Mutations in a minibinder against a Gillisia GLPGLI family protein

A phenylalanine on a β-strand, in a sheet studded with lysines, marks the site on this GLPGLI family protein from an unclassified Gillisia. The structures and binding effects described here all came from computation, and none from experiment.

Target sequence: MKAIMFYLLAISGIISLQAQEIIELDPANVNYSQTTFVKTGLNEYQFKIDKEHAGKFTKNPIEYVKNNFIINKFIAEVENQDYDSYKVNFRSSKGFLNANYDRDGNLVSTFQQFKNVYMPKEIRDALYLNYTGWSVLKNKYVASGKLDQIDKAAYKIRLERGNKKQNVKLSPNNAKISGIVSN

Starting binder, 65 residues: VDLDAFDPDDLRKFLERARRSLAEAAGQGGVTEGEIMYDLYDIAFEYLDDDDELIRELVEAVYRQ

In silico complex, binder last:
Amino acid sequence: MKAIMFYLLAISGIISLQAQEIIELDPANVNYSQTTFVKTGLNEYQFKIDKEHAGKFTKNPIEYVKNNFIINKFIAEVENQDYDSYKVNFRSSKGFLNANYDRDGNLVSTFQQFKNVYMPKEIRDALYLNYTGWSVLKNKYVASGKLDQIDKAAYKIRLERGNKKQNVKLSPNNAKISGIVSN
Amino acid sequence: VDLDAFDPDDLRKFLERARRSLAEAAGQGGVTEGEIMYDLYDIAFEYLDDDDELIRELVEAVYRQ
Repeated sequence: MKAIMFYLLAISGIISLQAQEIIELDPANVNYSQTTFVKTGLNEYQFKIDKEHAGKFTKNPIEYVKNNFIINKFIAEVENQDYDSYKVNFRSSKGFLNANYDRDGNLVSTFQQFKNVYMPKEIRDALYLNYTGWSVLKNKYVASGKLDQIDKAAYKIRLERGNKKQNVKLSPNNAKISGIVSN
Repeated sequence: VDLDAFDPDDLRKFLERARRSLAEAAGQGGVTEGEIMYDLYDIAFEYLDDDDELIRELVEAVYRQ
């Protein structure tokens, strides 16, 4: 089947080093530790969150970006193309938020993943009750959002007991209010 | 992405499910990129047991193609 061969060729092309464009942003009204970001595709950009702000970002990445990233200034700085959308990856050592903006700077959708986050009581209780005797090796929080609200979320947890390991997925009972990430 | 880092059978299963998930999303209205990525990572969690960065690179490559 040529589908796997097609994916191999496409992935190889993506692995190729891409010339990075360094674009300086005005530092006004935001807590940027860097005034630069990297272009990673035609309408795709990556912004590194400074480590002094990584905790705030991890706790509530959507709210952090809404309060600390001025999307319309960014668009004005980088707009040289007729694109209908802008994709920004906000990255820290613990995880990332992908934010999709329309051409007018409205947040349309998000995706986030964070490693080894503090799990809320609901999730910890479920582990205690259903996986007694297992220890948590690591977890990942994964969530998708529409506009500024999360509509799907899960904790993907690797458990261990002696030499045995298993992966479990636990979801919060209720979709969380906009911008709330588990602690 | 280093495809040789993945078990070939696991990778094939992931790619078949990922292609089906993408086709389903394309046939539906109103599916966001975030929802698509959420589903792709869910499929990866089911079939792949590998480094988090390799999985991210694979998922993003599959989404772009």

The binder met the sheet mainly through helix 2, with Met37, Tyr38 and Tyr41 against target Phe111. Each variant was built on the incumbent, the best design so far, and compared with it. All mutations were in the binder.

1. L3R replaced Leu3, a loop residue without steady target contact. In terms of predicted binding, it was neither a gain nor a loss. The pose shifted, but Arg3 found no lasting partner either, and the starting design stayed the incumbent.

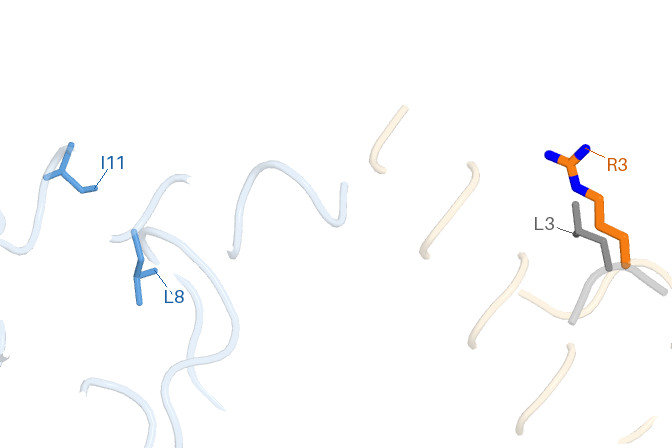
L3R near target Leu8 and Ile11, with the old side chain gray, the new one orange and target residues blue. Dashes in these pictures mark polar contacts in a single prediction; the text goes by what most predictions agree on, which may be fewer bonds.

2. L3D/E35D changed the same loop position and shortened Glu35 in helix 2, which paired with target Lys146 but lay near the like-charged Asp151. Predicted affinity was retained. Asp3 made no steady contact, while Asp35 formed salt bridges with Lys146 and Lys152 to no net benefit. Neither mutation was kept.

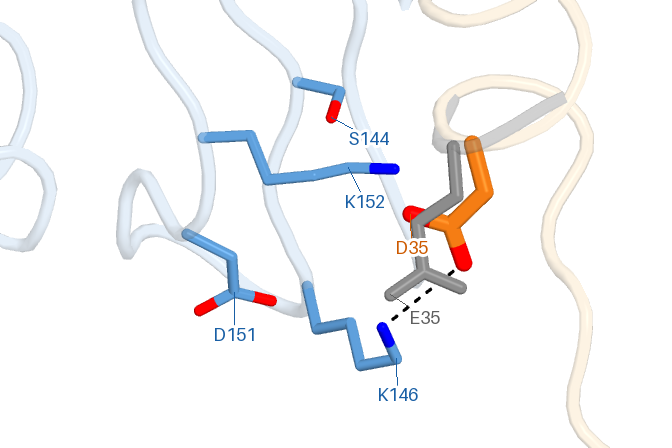
E35D with target Ser144, Lys146, Asp151 and Lys152.

3. D52E lengthened Asp52 in helix 3, the salt-bridge partner of target Lys140. The mutation had no appreciable effect on modelled binding and was not adopted. Glu52 only grazed Lys140, suggesting that the bridge contributed little.

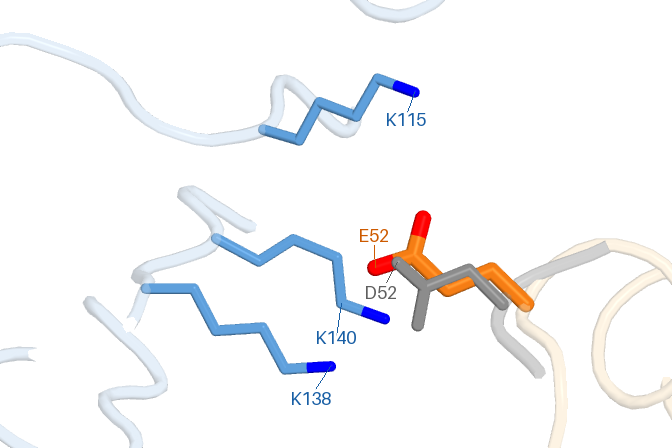
D52E with target Lys115, Lys138 and Lys140.

4. F45E put an acid in place of Phe45, which rested on target Lys156, Asn167 and Val168 from helix 2. One would expect this variant to bind about as tightly as the incumbent, which remained in place. Glu45 formed salt bridges with Lys140 and Lys156, perhaps offsetting the reduced packing and the loss of binder Tyr41's backbone hydrogen bond to Lys156.

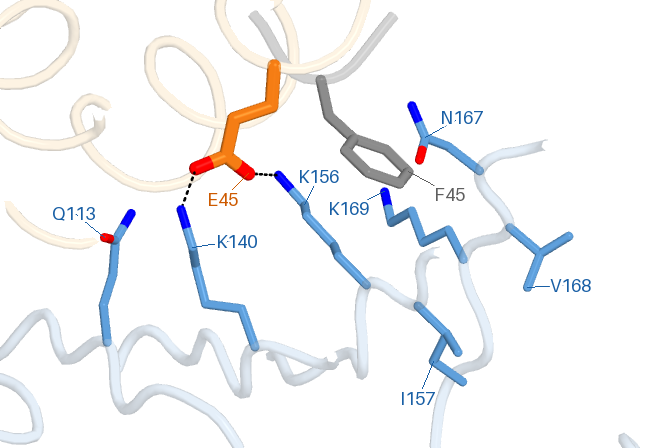
F45E with target Lys140, Lys156, Asn167, Val168 and neighbors.

5. Q28R/F45W changed Gln28 in helix 1, which had no steady contact, and enlarged Phe45 on that same patch. For predicted binding, the pair was an improvement and became the incumbent. Arg28 stayed unengaged, while Trp45 kept the old contacts and reached target Lys169; binder Glu33 lost its hydrogen bond to Asn100. A broader ring against lysine's nonpolar stem plausibly helped, though neither mutation was tried alone.

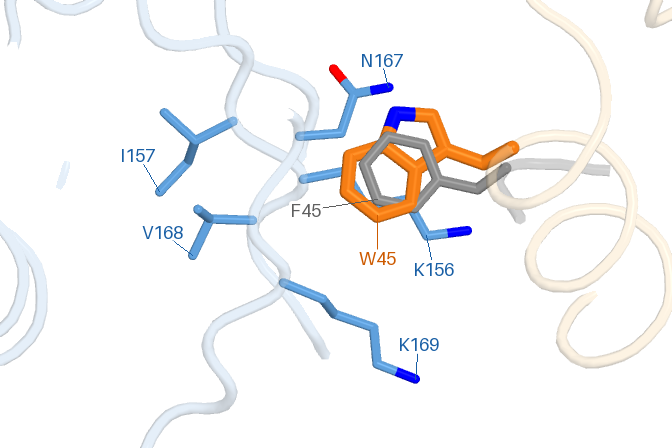
F45W with target Lys156, Ile157, Asn167, Val168 and Lys169.

6. M37I/D42S altered Met37, which lay against target Phe111, and Asp42, which bridged Lys156 and Lys169. Computed affinity fell sharply, and the variant was dropped. No reliable binding arrangement emerged. Serine removed a charge between lysines, and branched isoleucine may have fitted Phe111 less well than flexible methionine, but these effects could not be separated.

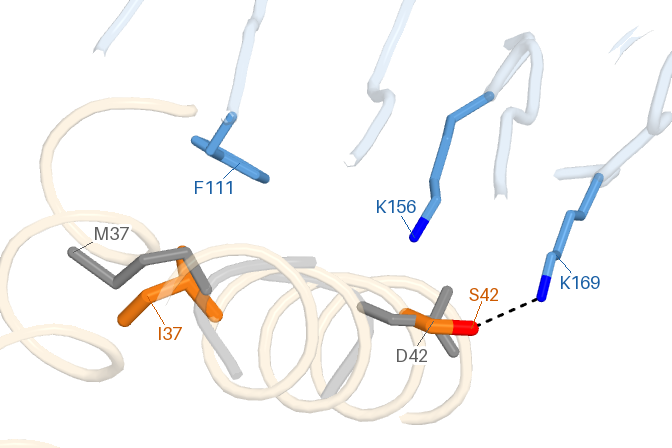
M37I/D42S with target Phe111, Lys156 and Lys169.

7. E33D/G34H shortened Glu33, which touched target Asn100 and paired with Lys87, and added a ring at Gly34, which lightly brushed Asn100, Ser109, Thr110, Phe111 and Ser144. Together they severely impaired predicted binding and were discarded. The binder could not be placed with confidence. Histidine probably lacked room where helix 2 ran so near the sheet, although the shorter acid may have contributed.

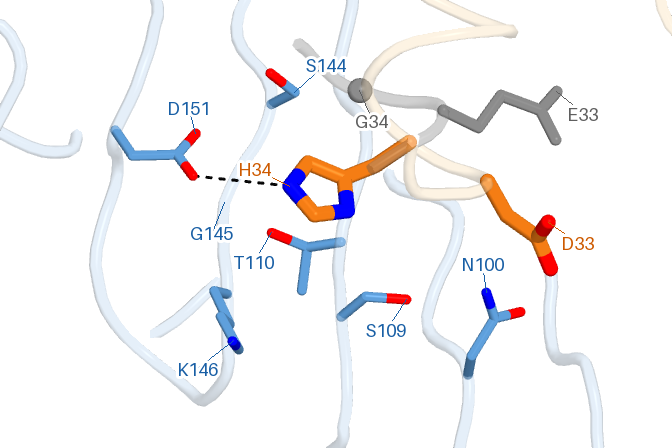
E33D/G34H with target Asn100, Ser109, Thr110, Ser144 and neighbors.

8. Y41H exchanged Tyr41, which lay on target Phe111 and Gln113 and made a backbone hydrogen bond to Lys156. This variant would be expected to bind more tightly, and it became the incumbent. His41 stayed on Phe111 and hydrogen-bonded to Gln113. Elsewhere, binder Glu35 paired with Lys152 and binder Arg56 settled on Phe96. The smaller, polar ring may have suited a spot bordered by both an aromatic ring and an amide.

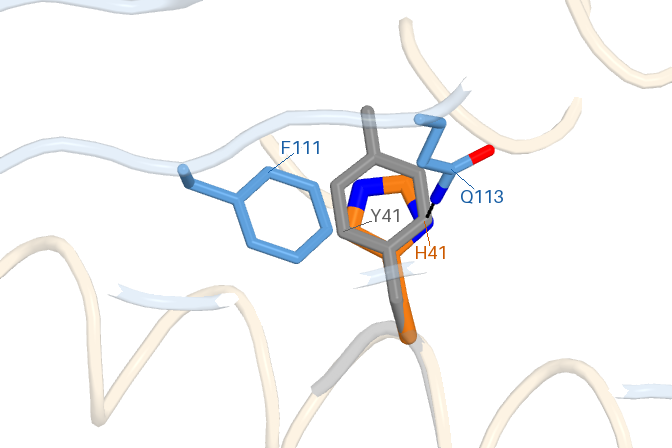
Y41H with target Phe111 and Gln113, the old binder laid onto the new pose.

9. Y38F/H41Y removed the hydroxyl from Tyr38, which contacted target Phe111, Val142, Ala143, Ser144, Lys152 and Ala153, and returned His41 to tyrosine. In predicted binding, this was a step backward, and the incumbent stood. Phe38 kept those contacts and added Ala154, while Tyr41 touched Phe96, Phe111 and Gln113 without the hydrogen bond to Gln113. Undoing Y41H could account for the decline, leaving the hydroxyl's value unresolved.

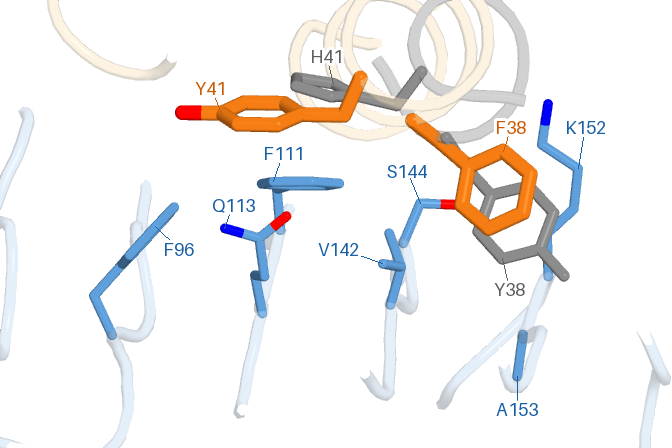
Y38F/H41Y with target Phe96, Phe111, Gln113, Val142 and neighbors.

10. H41F/E46W replaced His41, on target Phe111 and Gln113, and Glu46, which only skimmed Ile180. Modelled affinity was greatly diminished, and the pair was rejected. Phe41 contacted Phe96, Phe111 and Gln113, Trp46 leaned on Asn167, and binder Glu35 left Lys152. The result fitted a preference for a small polar ring at 41, though added bulk or lost negative charge at 46 could also have mattered.

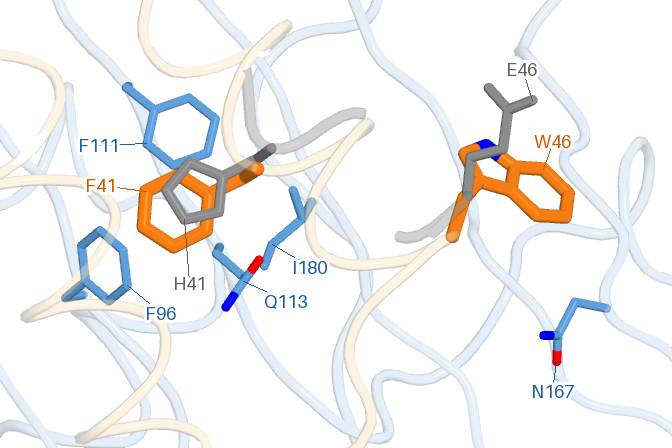
H41F/E46W with target Phe96, Phe111, Gln113, Asn167 and Ile180.

11. E53Q/A61N changed Glu53 and Ala61 in helix 3, neither in steady contact with the target. The mutations left predicted binding essentially unaltered and were not kept. Both amides stayed unengaged. Binder Glu33 regained its hydrogen bond to Asn100 and Trp45 touched Lys169, without evident benefit.

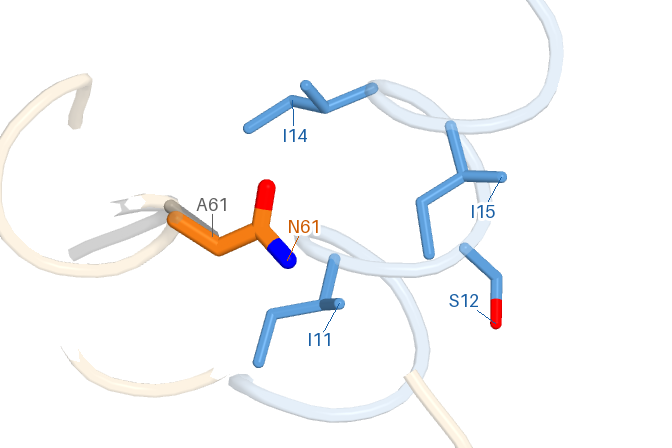
A61N near target Ile11, Ser12, Ile14 and Ile15.

12. D39E extended Asp39 in helix 2, which paired with target Lys152. One would expect binding about as tight as the incumbent's, and the mutation was set aside. Glu39 had no steady contact, and binder Glu35 moved from Lys152 toward Lys146, while binder Glu60 hydrogen-bonded to Asn98. Pairing with Lys152 appeared dispensable.

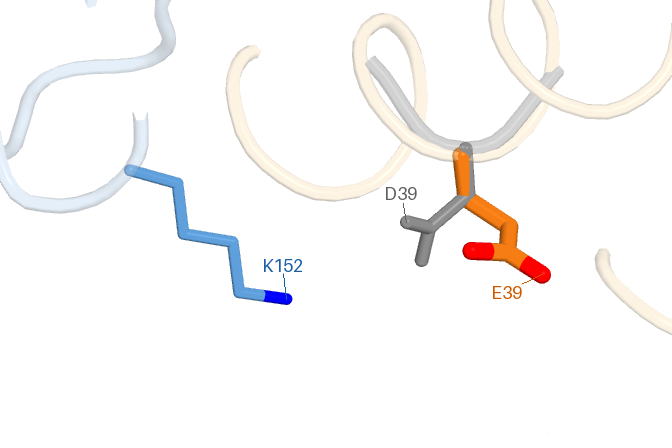
D39E with target Lys152.

13. L3I swapped the unengaged Leu3 for its isomer. Predicted binding neither gained nor lost, so the incumbent stayed. Ile3 also made no steady contact. Binder Trp45 reached Lys140 and His41 lost its hydrogen bond to Gln113, hinting that this bond alone did not explain histidine's advantage.

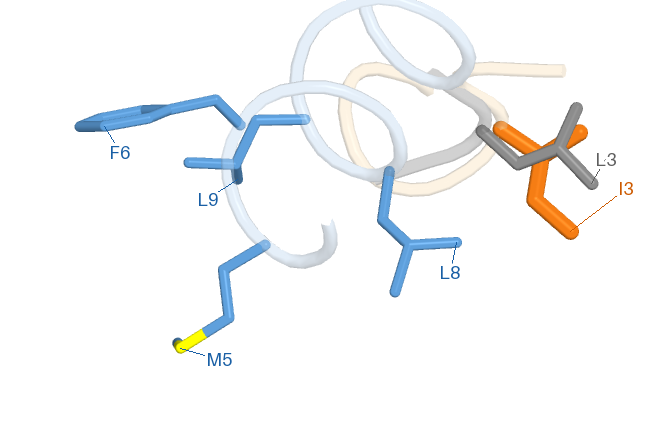
L3I near target Met5, Phe6, Leu8 and Leu9.

14. D39E/D42G again lengthened Asp39, the partner of target Lys152, and removed the Asp42 side chain from between Lys156 and Lys169. Computed affinity was diminished, and the variant was dropped. Glu39 paired with Lys152 this time, but Gly42 merely brushed Lys156. Because D39E alone had been neutral, D42G was the likely cause, through lost salt bridges and perhaps a less stable helix.

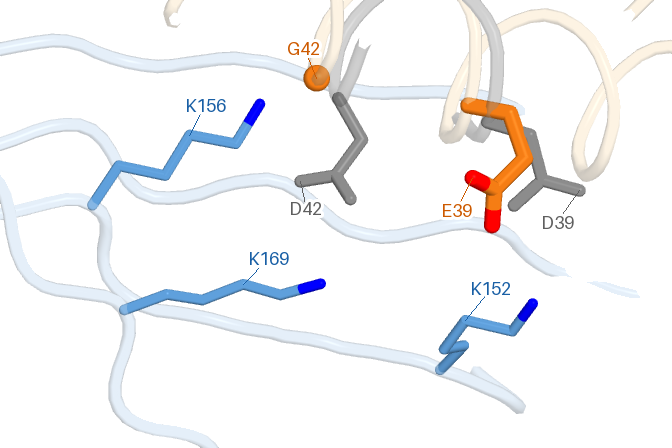
D39E/D42G with target Lys152, Lys156 and Lys169.

15. E33Q neutralized Glu33, which touched target Asn100 and formed a salt bridge with Lys87. It made little difference to predicted binding and was not carried forward. Gln33 hydrogen-bonded to Asn100, and binder Glu60 paired with Lys87, possibly compensating for the missing charge.

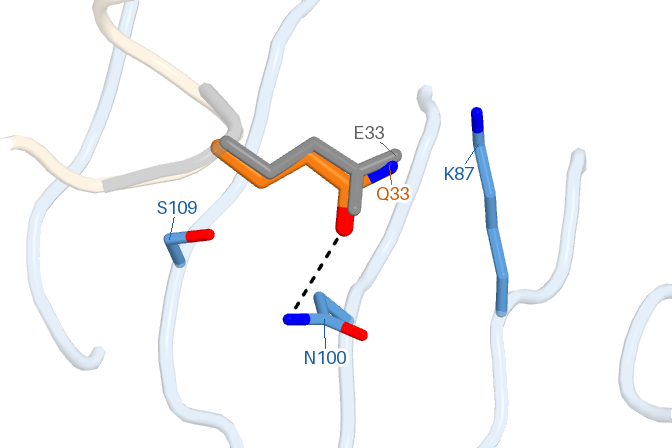
E33Q with target Lys87, Asn100 and Ser109.

16. S21A/E35A placed alanines at Ser21, uninvolved in helix 1, and Glu35, which paired with target Lys152 close to Asp151. This variant would be expected to bind more tightly, and it became the incumbent. Ala21 had no steady contact and Ala35 just grazed Ser144. Binder Glu33 hydrogen-bonded to Asn100, Trp45 touched Lys169 and Glu60 paired with Lys87, while His41 lost its bond to Gln113. Alanine may have stabilized the helices or spared an acid an awkward location, but neither mutation was isolated.

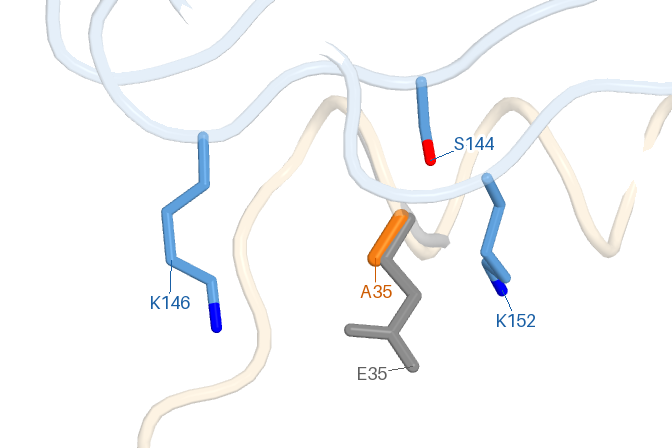
E35A with target Ser144, Lys146 and Lys152.

17. E33P/Y38K replaced Glu33, engaged with target Lys87 and Asn100, and Tyr38, lodged among Phe111, Val142, Ser144 and their neighbors. Predicted binding suffered a large setback, and the incumbent stood. No dependable pose was found. Lysine traded a well-packed ring for a positive charge near Lys152, and proline may have distorted the start of helix 2; either could have been responsible.

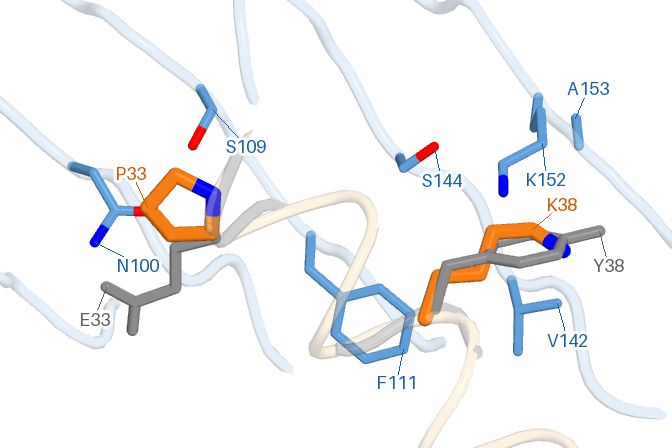
E33P/Y38K laid onto the earlier design's pose, with target Asn100, Phe111, Val142, Lys152 and neighbors.

The best design carried S21A/Q28R/E35A/Y41H/F45W. It was predicted to bind far better than the starting design, with a confidently modelled interface.

Final binder: VDLDAFDPDDLRKFLERARRALAEAAGRGGVTEGAIMYDLHDIAWEYLDDDDELIRELVEAVYRQ

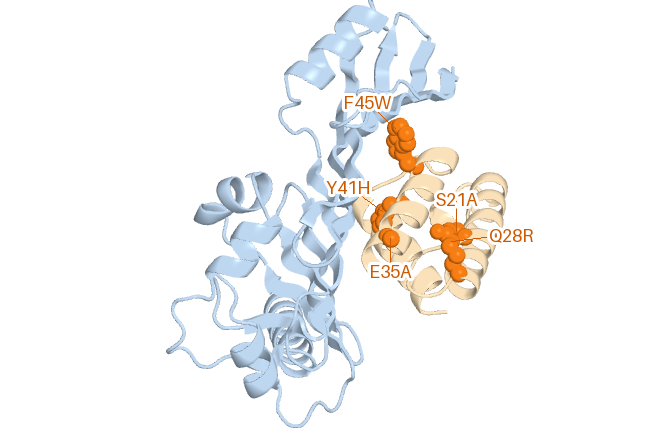
The final complex, target pale blue and binder pale orange, with side chains that differ from the start as orange spheres.

The predictions favored a binder whose helix 2 covered target Phe111 with Met37, Tyr38 and His41. Histidine at 41 was the only individually demonstrated gain. Tryptophan at 45 suited the patch of Lys156, Asn167, Val168 and Lys169, and alanine suited position 35, although each arrived with another mutation. The models also favored an acid at 42 between Lys156 and Lys169, and a tiny residue at 34, where glycine's backbone hydrogen-bonded to Ser109.

Around this core, binder Glu33, Asp39, Asp52, Glu53 and Glu60 met the target's basic residues, and Arg64 paired with target Glu44. The salt bridges from 33, 39 and 52 each seemed expendable. On evidence mostly from paired mutations, the predictions argued against bulk at 34 or 46, proline at 33, isoleucine at 37, lysine at 38, larger rings at 41 and loss of the charge at 42.